Editing a nanobody against a DNA methylase adenine-specific domain-containing protein

Target sequence: MKRDFALIKPNAETGEHEVMTITLFDNPTEADMAARAIYGATAYAKESSQYDVQLPAIVKEGTFYNYKMKELRGEDGKLSFVRVGETPAEYIPTPAEQIAELKKRNEELEEVLDQLVLKSLGGA

Starting nanobody, numbered sequentially along the chain: QVQLQESGGGLVQAGGSLRLSCAASGSNFSDDVMGWYRQAPGKQREFVAISNGDDTIIAGSVKGRFTISRDNAKNTVYLQMNSLEPEDTAVYYCNVFYDNVFYWGQGTQVTVSA

In silico complex, binder last:
């Protein structure tokens, strides 16, 4: 199954690992080779399928961060955008994790229903 | 401004072949990365092949059936598609990575009938 990979280029001026694009690849090796072929020998790929990565974004200490941008109006009236911060990309649960959470909620609901039945029968 | 013109798509029977072409215009692209991607209805866009002049990368799912080539004199990249299967049905996009920006073509439809 193909998965989303971020292709990452280290910026020599800032030291930041910039996410350049996100695309489906067959496997990590294929994505990594594509990153180097496009962006050069220091580039690499990182699987992004479980994170809500929104460009512009970076990788810092193995974690995706999305930039916070602020609109500025220049002296000539033109719009520009400046980076004002970053936040970790939000985690996206797998189908298996979602099923486990739903099963847990269902068990909790069944427990609540059992308590309601017991109260009705006990005449408390 | 970079412009991309794709051609060569169409309808073909399974087992058949097509050759896609993508001509790029703008500055000198001899060292730039050009590639092919595809998107089937209801699916995300996926990598097919790239060429940077020195290296060629082909997606494993089409390796042995598809070949990318370049004519640098014409600023043109080609995708030779052989042994086509219905699963290859998609819109095929060419792109170029130039001045730190991806430029995309409009896409060409490839439809493979059983």
């Amino acid at each position: 199954m193909k998965r989303d990979f971020a292709l990452i280029k280290p910026n020599a001026e800032t030291g930041e690992h910039e996410v350049m694009t996100i695309t489906l690849f067959d496997n990590p090796t294929e994505a990594d080779m594509a990153a180097r072929a496009i962006y050069g020998a220091t580039a690499y790929a990182k699987e992004s399928s479980q994170y809500d990565v929104q460009l512009p974004a970076i990788v810092k200490e193995g974690t995706f961060y999305n930039y916070k941008m602020k609109e500025l109006r220049g002296e000539d009236g033109k719009l520009s955008f400046v980076r004002v911060g970053e936040t970790p990309a939000e985690y996206i649960p797998t189908p298996a994790e979602q099923i486990a959470e739903l099963k847990k909620r269902n068990e909790e609901l069944e427990e609540v229903l059992d308590q309601l039945v017991l109260k009705s029968l006990g005449g408390a | 401004q970079v412009q991309l013109q794709e051609s060569g798509g169409g309808l073909v029977q399974a087992g058949g072949s097509l050759r896609l072409s993508c001509a790029a215009s703008g500055s000198n692209f001899s060292d730039d990365v050009m590639g092919w991607y595809r998107q089937a209805p209801g699916k995300q866009r996926e990598f097919v092949a790239i060429s940077n002049g020195d290296d060629t990368i082909i997606a494993g799912s089409v390796k042995g059936r598809f070949t990318i080539s370049r004519d640098n004199a014409k600023n043109t990249v080609y995708l030779q598609m052989n042994s086509l299967e219905p699963e290859d049905t998609a819109v095929y996009y060419c792109n170029v990575f130039y001045d730190n920006v991806f430029y995309w073509g409009q896409g060409t439809q490839v439809t493979v009938s059983a």

The structures and outcomes here are all computed, so any change in binding is a prediction rather than a measurement.

1. What does Asn52→Ala do in the nanobody's CDR2? The edit is predicted to be advantageous. Asn52 donates a hydrogen bond to the backbone of target Ala37, whereas alanine only grazes that residue. Nanobody Phe102 also loses contact with target Thr21. These losses do not explain the gain, but the mutant becomes the working design.

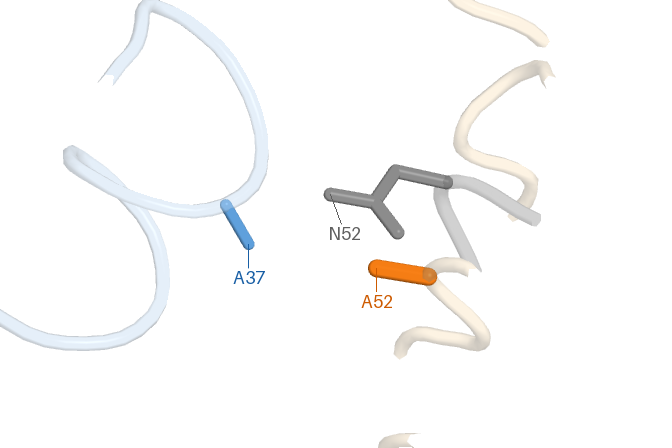
Asn52→Ala beside target Ala37, with the old side chain gray, the new one orange and target residues blue. Only one of the repeated predictions is pictured each time, with dashes for its possible hydrogen bonds; the text goes by what most predictions agree on, which may be fewer bonds.

2. How do Ile50→Tyr and Ile58→Tyr in CDR2 fare with Phe97→Leu in CDR3? The prediction is severely damaging, and the mutant cannot be placed reliably on the target. In the working design, Ile50 rests against target Ala34, Ile58 skims target Glu30, and Phe97 lies against target Ile38 and Tyr39. Crowding by a tyrosine or loss of the phenylalanine ring could be responsible, but the effects cannot be separated.

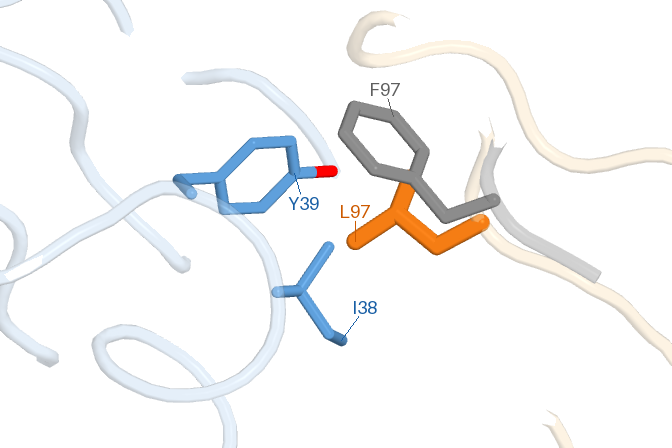
Phe97→Leu near target Ile38 and Tyr39, overlaid on the earlier design's pose.

3. What follows from combining Ile50→Leu, Phe97→Ile and Asn100→Pro? This mutant is predicted to be highly damaging, and its position on the target is uncertain. The edits reshape the side chain next to target Ala34, remove the ring that meets target Ile38 and Tyr39, and put proline where CDR3 brushes target Lys9. Proline restricts the backbone and might distort the loop, though no edit can be singled out.

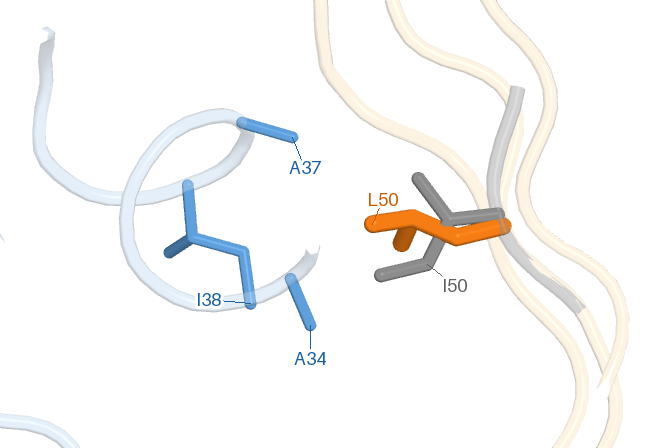
Ile50→Leu with target Ala34, Ala37 and Ile38.

4. What happens with Val33→Leu, Ile58→Arg, Ala59→Arg and Phe102→Ile? Together they are predicted to be very damaging, leaving no dependable model of the complex. Val33 in CDR1 and Phe102 in CDR3 both touch target Ile38 in the working design. Ile58 and Ala59 lie near target Glu30, and Ala59 also near target Asp26. Arginines might seem to suit those acidic residues, but any attraction does not rescue this combination.

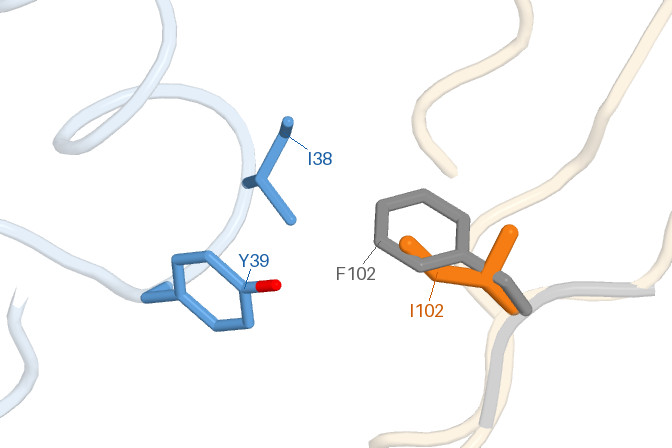
Phe102→Ile near target Ile38 and Tyr39, overlaid on the earlier design's pose.

5. How does Ile58→His fare alone? It is predicted to be damaging. Histidine, like isoleucine, makes only glancing contact with target Glu30, and nanobody Phe102 regains its contact with target Thr21. Nothing in these contacts accounts for the setback, and Ile58 stays.

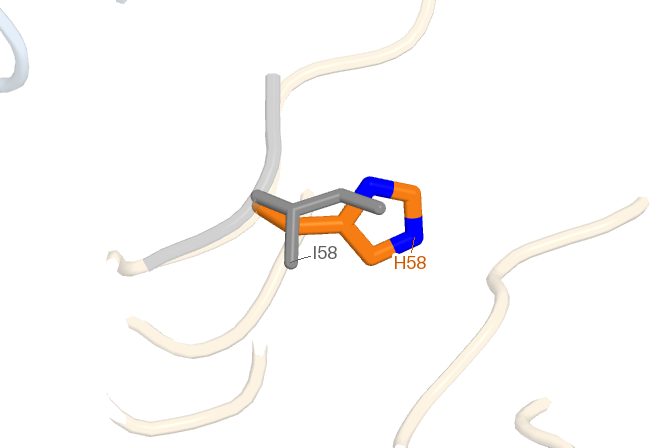
Ile58→His, with no target residue close enough to be drawn.

6. What is the effect of Phe97→Tyr? The edit is predicted to be tolerated, with essentially no change. Tyrosine lies against target Ile38 and Tyr39 just as phenylalanine does. The shared ring probably does the work, since the added hydroxyl finds no hydrogen-bond partner on the target. The working design keeps Phe97.

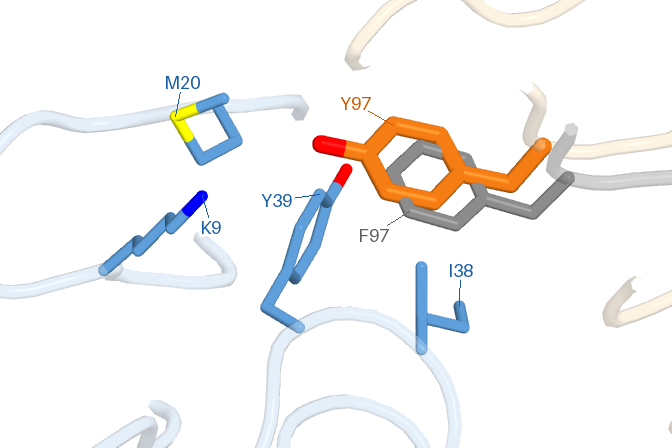
Phe97→Tyr among target Lys9, Met20, Ile38 and Tyr39.

7. What comes of Val33→Pro, Ile57→Val, Asn100→Asp and Phe102→Gln? The set is predicted to be advantageous, and all four edits enter the working design. Pro33 keeps the contact with target Ile38, and Val57 the one with target Met33. Asp100 still only brushes target Lys9, although their charges are now complementary. Gln102 trades a nonpolar contact with target Ile38 for a hydrogen bond to target Tyr39.

Elsewhere, nanobody Gln44 gains a hydrogen bond to target Asp4, Ala52 settles against target Ala37, and Phe47 meets target Ala34 as Ile50 leaves it. The benefit may come from this wider adjustment, and no single edit can take the credit.

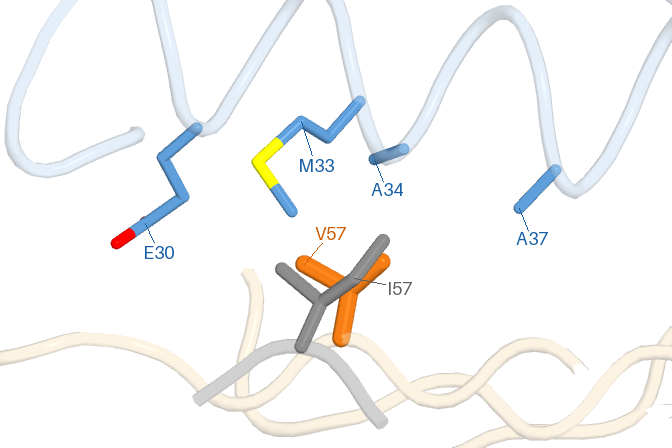
Ile57→Val with target Glu30, Met33, Ala34 and Ala37.

8. What does Ile58→Tyr do by itself? A damaging effect is predicted, so the edit is dropped. Both side chains make only marginal contact with target Glu30. Since histidine also fares worse here, isoleucine may suit the nanobody's own local structure better than a ring does, something the target contacts cannot show.

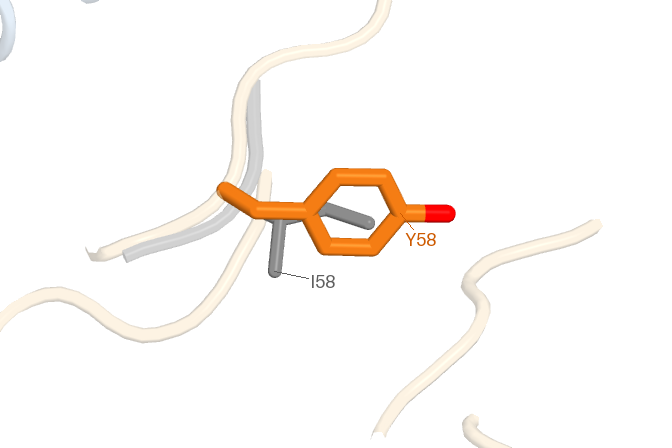
Ile58→Tyr, with no target residue near enough to appear.

9. How does a mutant with Pro33→Trp, Ala52→Trp, Ala59→Arg and Phe97→Ile behave? The combination is predicted to be severely damaging, and no trustworthy binding arrangement emerges. Pro33 and Ala52 are small residues set against target Ile38 and Ala37, so tryptophans may not fit. Arginine also adds bulk near target Asp26 and Glu30, while position 97 loses the ring that touches target Met20, Ile38 and Tyr39. Any of these could contribute.

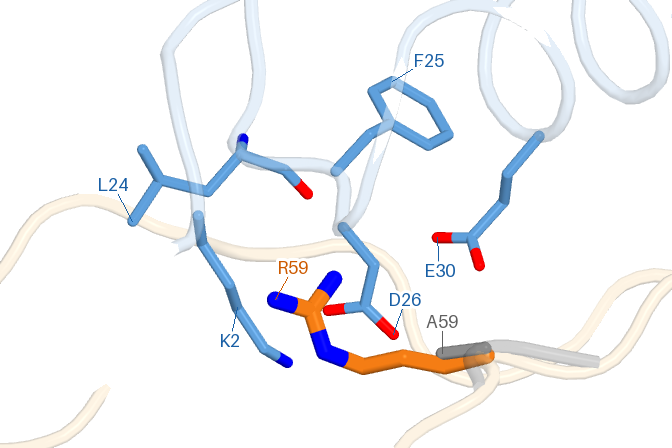
Ala59→Arg near target Lys2, Leu24, Phe25, Asp26 and Glu30, overlaid on the earlier design's pose.

10. And Pro33→Ser with Phe97→Trp and Asp100→Pro? These are predicted to be highly damaging, with no clear placement on the target. Serine puts a polar group where proline meets the nonpolar target Ile38, tryptophan enlarges the ring beside that same residue, and Pro100 removes the negative charge near target Lys9. Keeping position 97 aromatic is not enough in this combination.

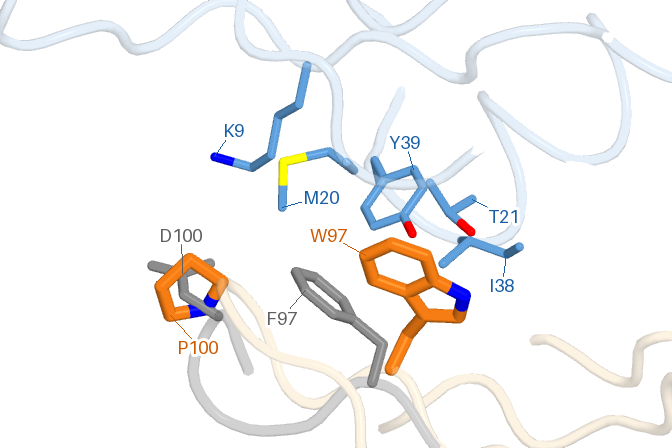
Phe97→Trp and Asp100→Pro near target Lys9, Met20, Thr21, Ile38 and Tyr39, overlaid on the earlier design's pose.

11. What does Ile50→Leu do alone? The prediction is that it is tolerated, with no real gain or loss. Leucine keeps the contact with target Ile38 and adds target Ala34. Nanobody Asp100 gains contacts with target Met20 and Tyr39, and Gln102 a hydrogen bond to target Thr21. However, nanobody Arg45 loses a backbone hydrogen bond to target Leu24, Phe47 leaves target Ala34, and Phe97 leaves target Met20. These shifts appear to balance, and Ile50 is retained.

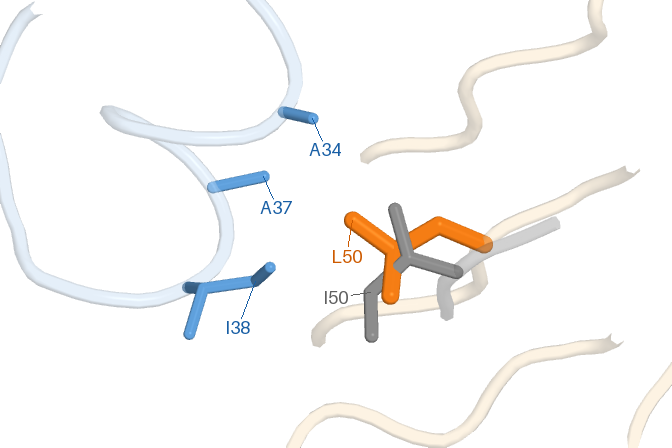
Ile50→Leu beside target Ala34, Ala37 and Ile38.

12. How do Ala52→Pro, Asp55→Gly and Phe97→Leu fare together? They are predicted to be very damaging. Pro52 still meets target Ala37, and position 55 has no lasting target contact before or after. Leu97 keeps target Ile38 and Tyr39 but not Met20, and nanobody Gln44 loses its hydrogen bond to target Asp4. These changes seem modest for so large a drop, so proline and glycine may also be altering the shape or flexibility of CDR2.

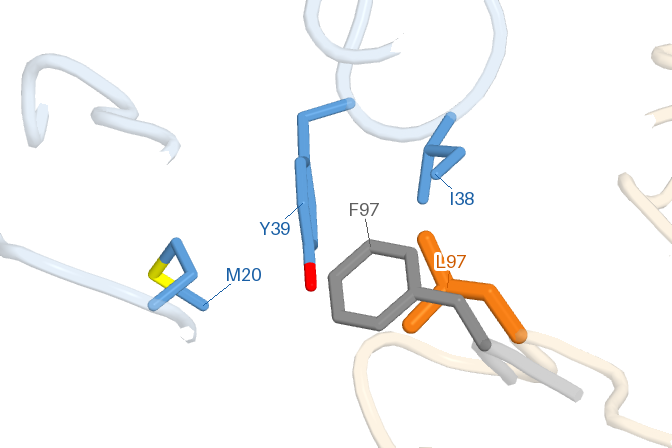
Phe97→Leu with target Met20, Ile38 and Tyr39.

13. What happens when Val57→Ile restores the starting residue? This is predicted to be tolerated, leaving binding about the same. Either branched side chain rests on target Met33, though nanobody Phe47 loses contact with target Ala34. Val57 stays, but it is probably not the source of the gain in mutant 7.

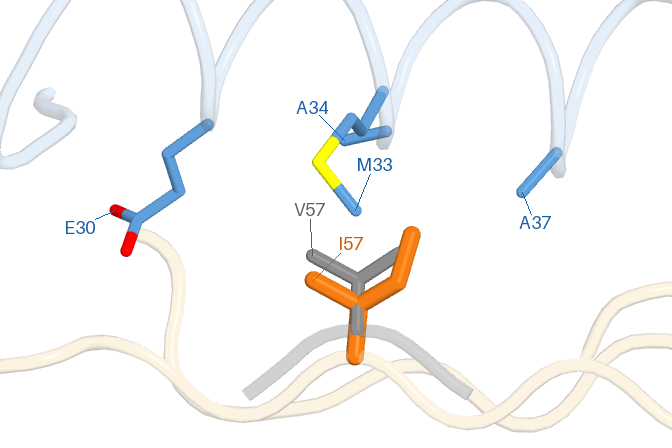
Val57→Ile among target Glu30, Met33, Ala34 and Ala37.

14. What results from Ala52→Ile, Asp55→Trp, Val57→Ile and Phe97→His? A severely damaging outcome is predicted. Ile52 and Ile57 keep their contacts with target Ala37 and Met33, and Trp55 finds no stable partner. His97 stays against target Ile38 and Tyr39 and hydrogen-bonds to the Ile38 backbone, but no longer reaches Met20. Nanobody Pro33, Gln44 and Phe47 lose their links to target Ile38, Asp4 and Glu30, respectively. The new bond apparently cannot offset this wider loosening. Val57→Ile, tolerated alone, is the least likely cause.

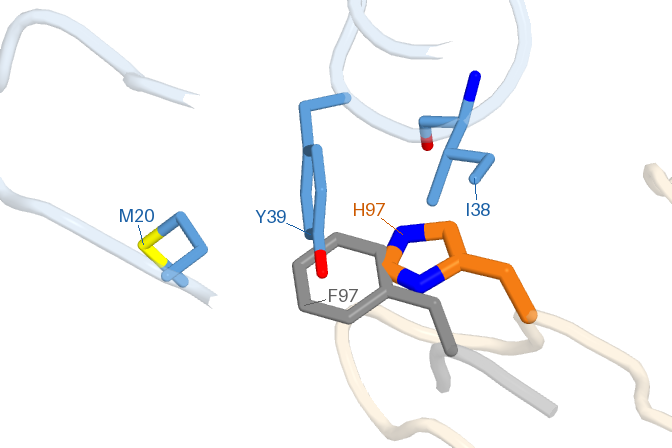
Phe97→His beside target Met20, Ile38 and Tyr39.

15. What about Pro33→Leu, Ala59→Asn and Asp100→Tyr? The trio is predicted to be highly damaging, and the complex cannot be modelled with confidence. Each edit enlarges a residue: Pro33 against target Ile38, Ala59 near target Asp26 and Glu30, and Asp100 near target Lys9. Crowding is plausible, as is a cost from losing the aspartate's charge, but neither is isolated.

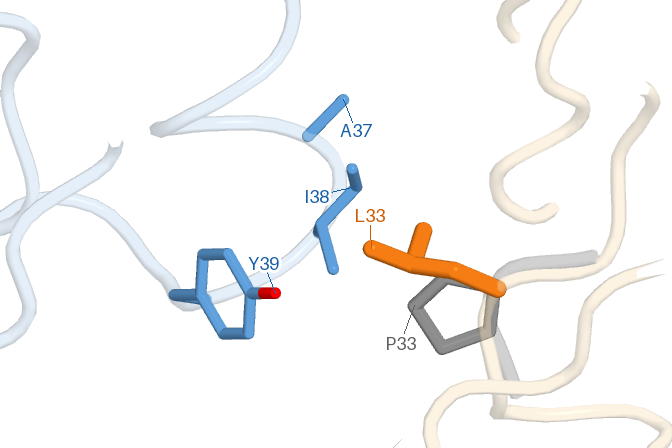
Pro33→Leu near target Ala37, Ile38 and Tyr39, overlaid on the earlier design's pose.

16. How does Phe97→Leu fare on its own? It is predicted to be damaging, though less so than mutant 12, which suggests that the CDR2 edits there added to the harm. Leucine still touches target Ile38 and Tyr39 but loses Met20. Mutant 11 loses that same contact without a net penalty, so the likelier explanation is that a flat ring fits Ile38 and Tyr39 better. Phe97 stays.

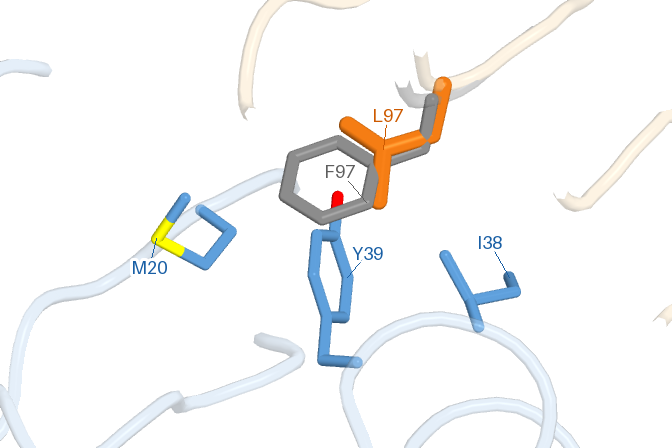
Phe97→Leu next to target Met20, Ile38 and Tyr39.

17. What do Ala52→Asn, Asp55→Gln and Tyr98→Leu do together? They are predicted to be advantageous and are carried forward. Asn52 restores the hydrogen bond to the backbone of target Ala37, and the longer, uncharged Gln55 now reaches that residue too. Position 98 in CDR3 has no persistent target contact either way. Nanobody Asp100 gains contacts with target Met20 and Tyr39, and Gln102 moves its hydrogen bond from target Tyr39 to Thr21. Nanobody Arg45 loses its backbone bond to target Leu24, and Phe97 its contact with target Met20. Because removing Asn52 is favorable in mutant 1, its return cannot be assumed to cause this gain.

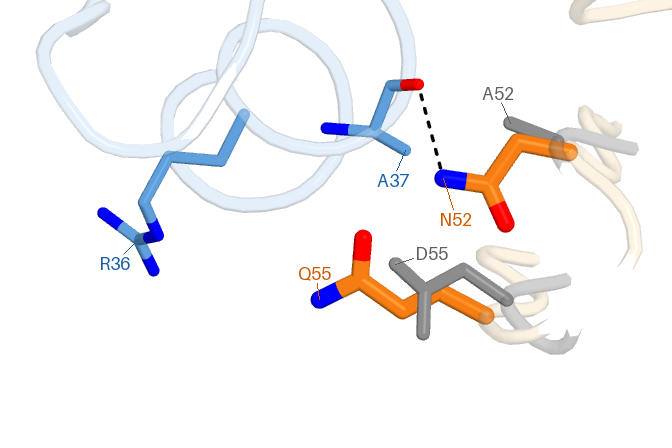
Ala52→Asn and Asp55→Gln with target Arg36 and Ala37.

Mutant 17 is the best design overall, with a confidently modelled interface and predicted binding far better than at the start. Its net edits are Val33→Pro, Asp55→Gln, Ile57→Val, Tyr98→Leu, Asn100→Asp and Phe102→Gln.

Final nanobody: QVQLQESGGGLVQAGGSLRLSCAASGSNFSDDPMGWYRQAPGKQREFVAISNGDQTVIAGSVKGRFTISRDNAKNTVYLQMNSLEPEDTAVYYCNVFLDDVQYWGQGTQVTVSA

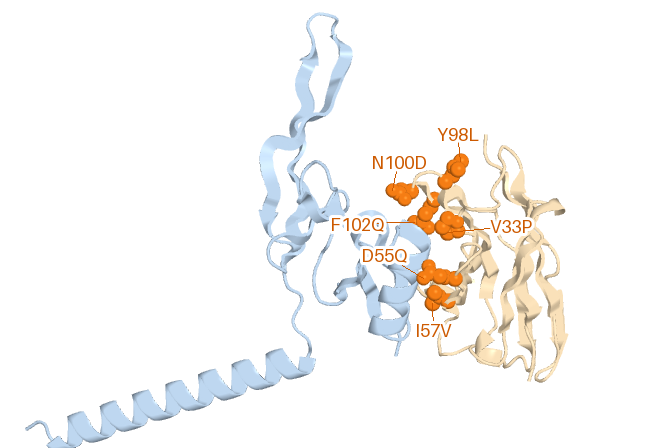
The whole final complex, with the target pale blue, the nanobody pale orange and side chains that differ from the start as orange spheres.

What does this target want from a binder? The predictions favor nonpolar cover for its helical residues Met33, Ala34, Ile38 and Tyr39. The clearest preference is at nanobody position 97, where phenylalanine or tyrosine does well against target Ile38 and Tyr39 and leucine does worse. Isoleucine or leucine suits position 50, valine or isoleucine suits 57, and the better designs keep a compact proline or valine at 33.

Around that patch, the favored design is polar. Its Asn52 and Gln55 meet target Ala37, Asp100 forms a salt bridge with target Lys9, and Gln102 hydrogen-bonds to target Thr21, although these residues are supported only in combination.

The unedited framework supplies much of the remaining modelled interface. Nanobody Phe47 pairs its backbone with target Leu24 and lies against target Phe25, Glu30 and Ala34, while Tyr37 rests on target Thr23. Nanobody Glu46 forms a salt bridge with target Lys2, Gln44 hydrogen-bonds to target Asp4, and Gly60 and Ser61 both hydrogen-bond to target Asp26.

The predictions argue against histidine or tyrosine at nanobody position 58 and against leucine at 97. Larger residues at 33 or 59, bulky ones at 52 and proline at 100 also call for caution, though they appear only in mutants with several edits.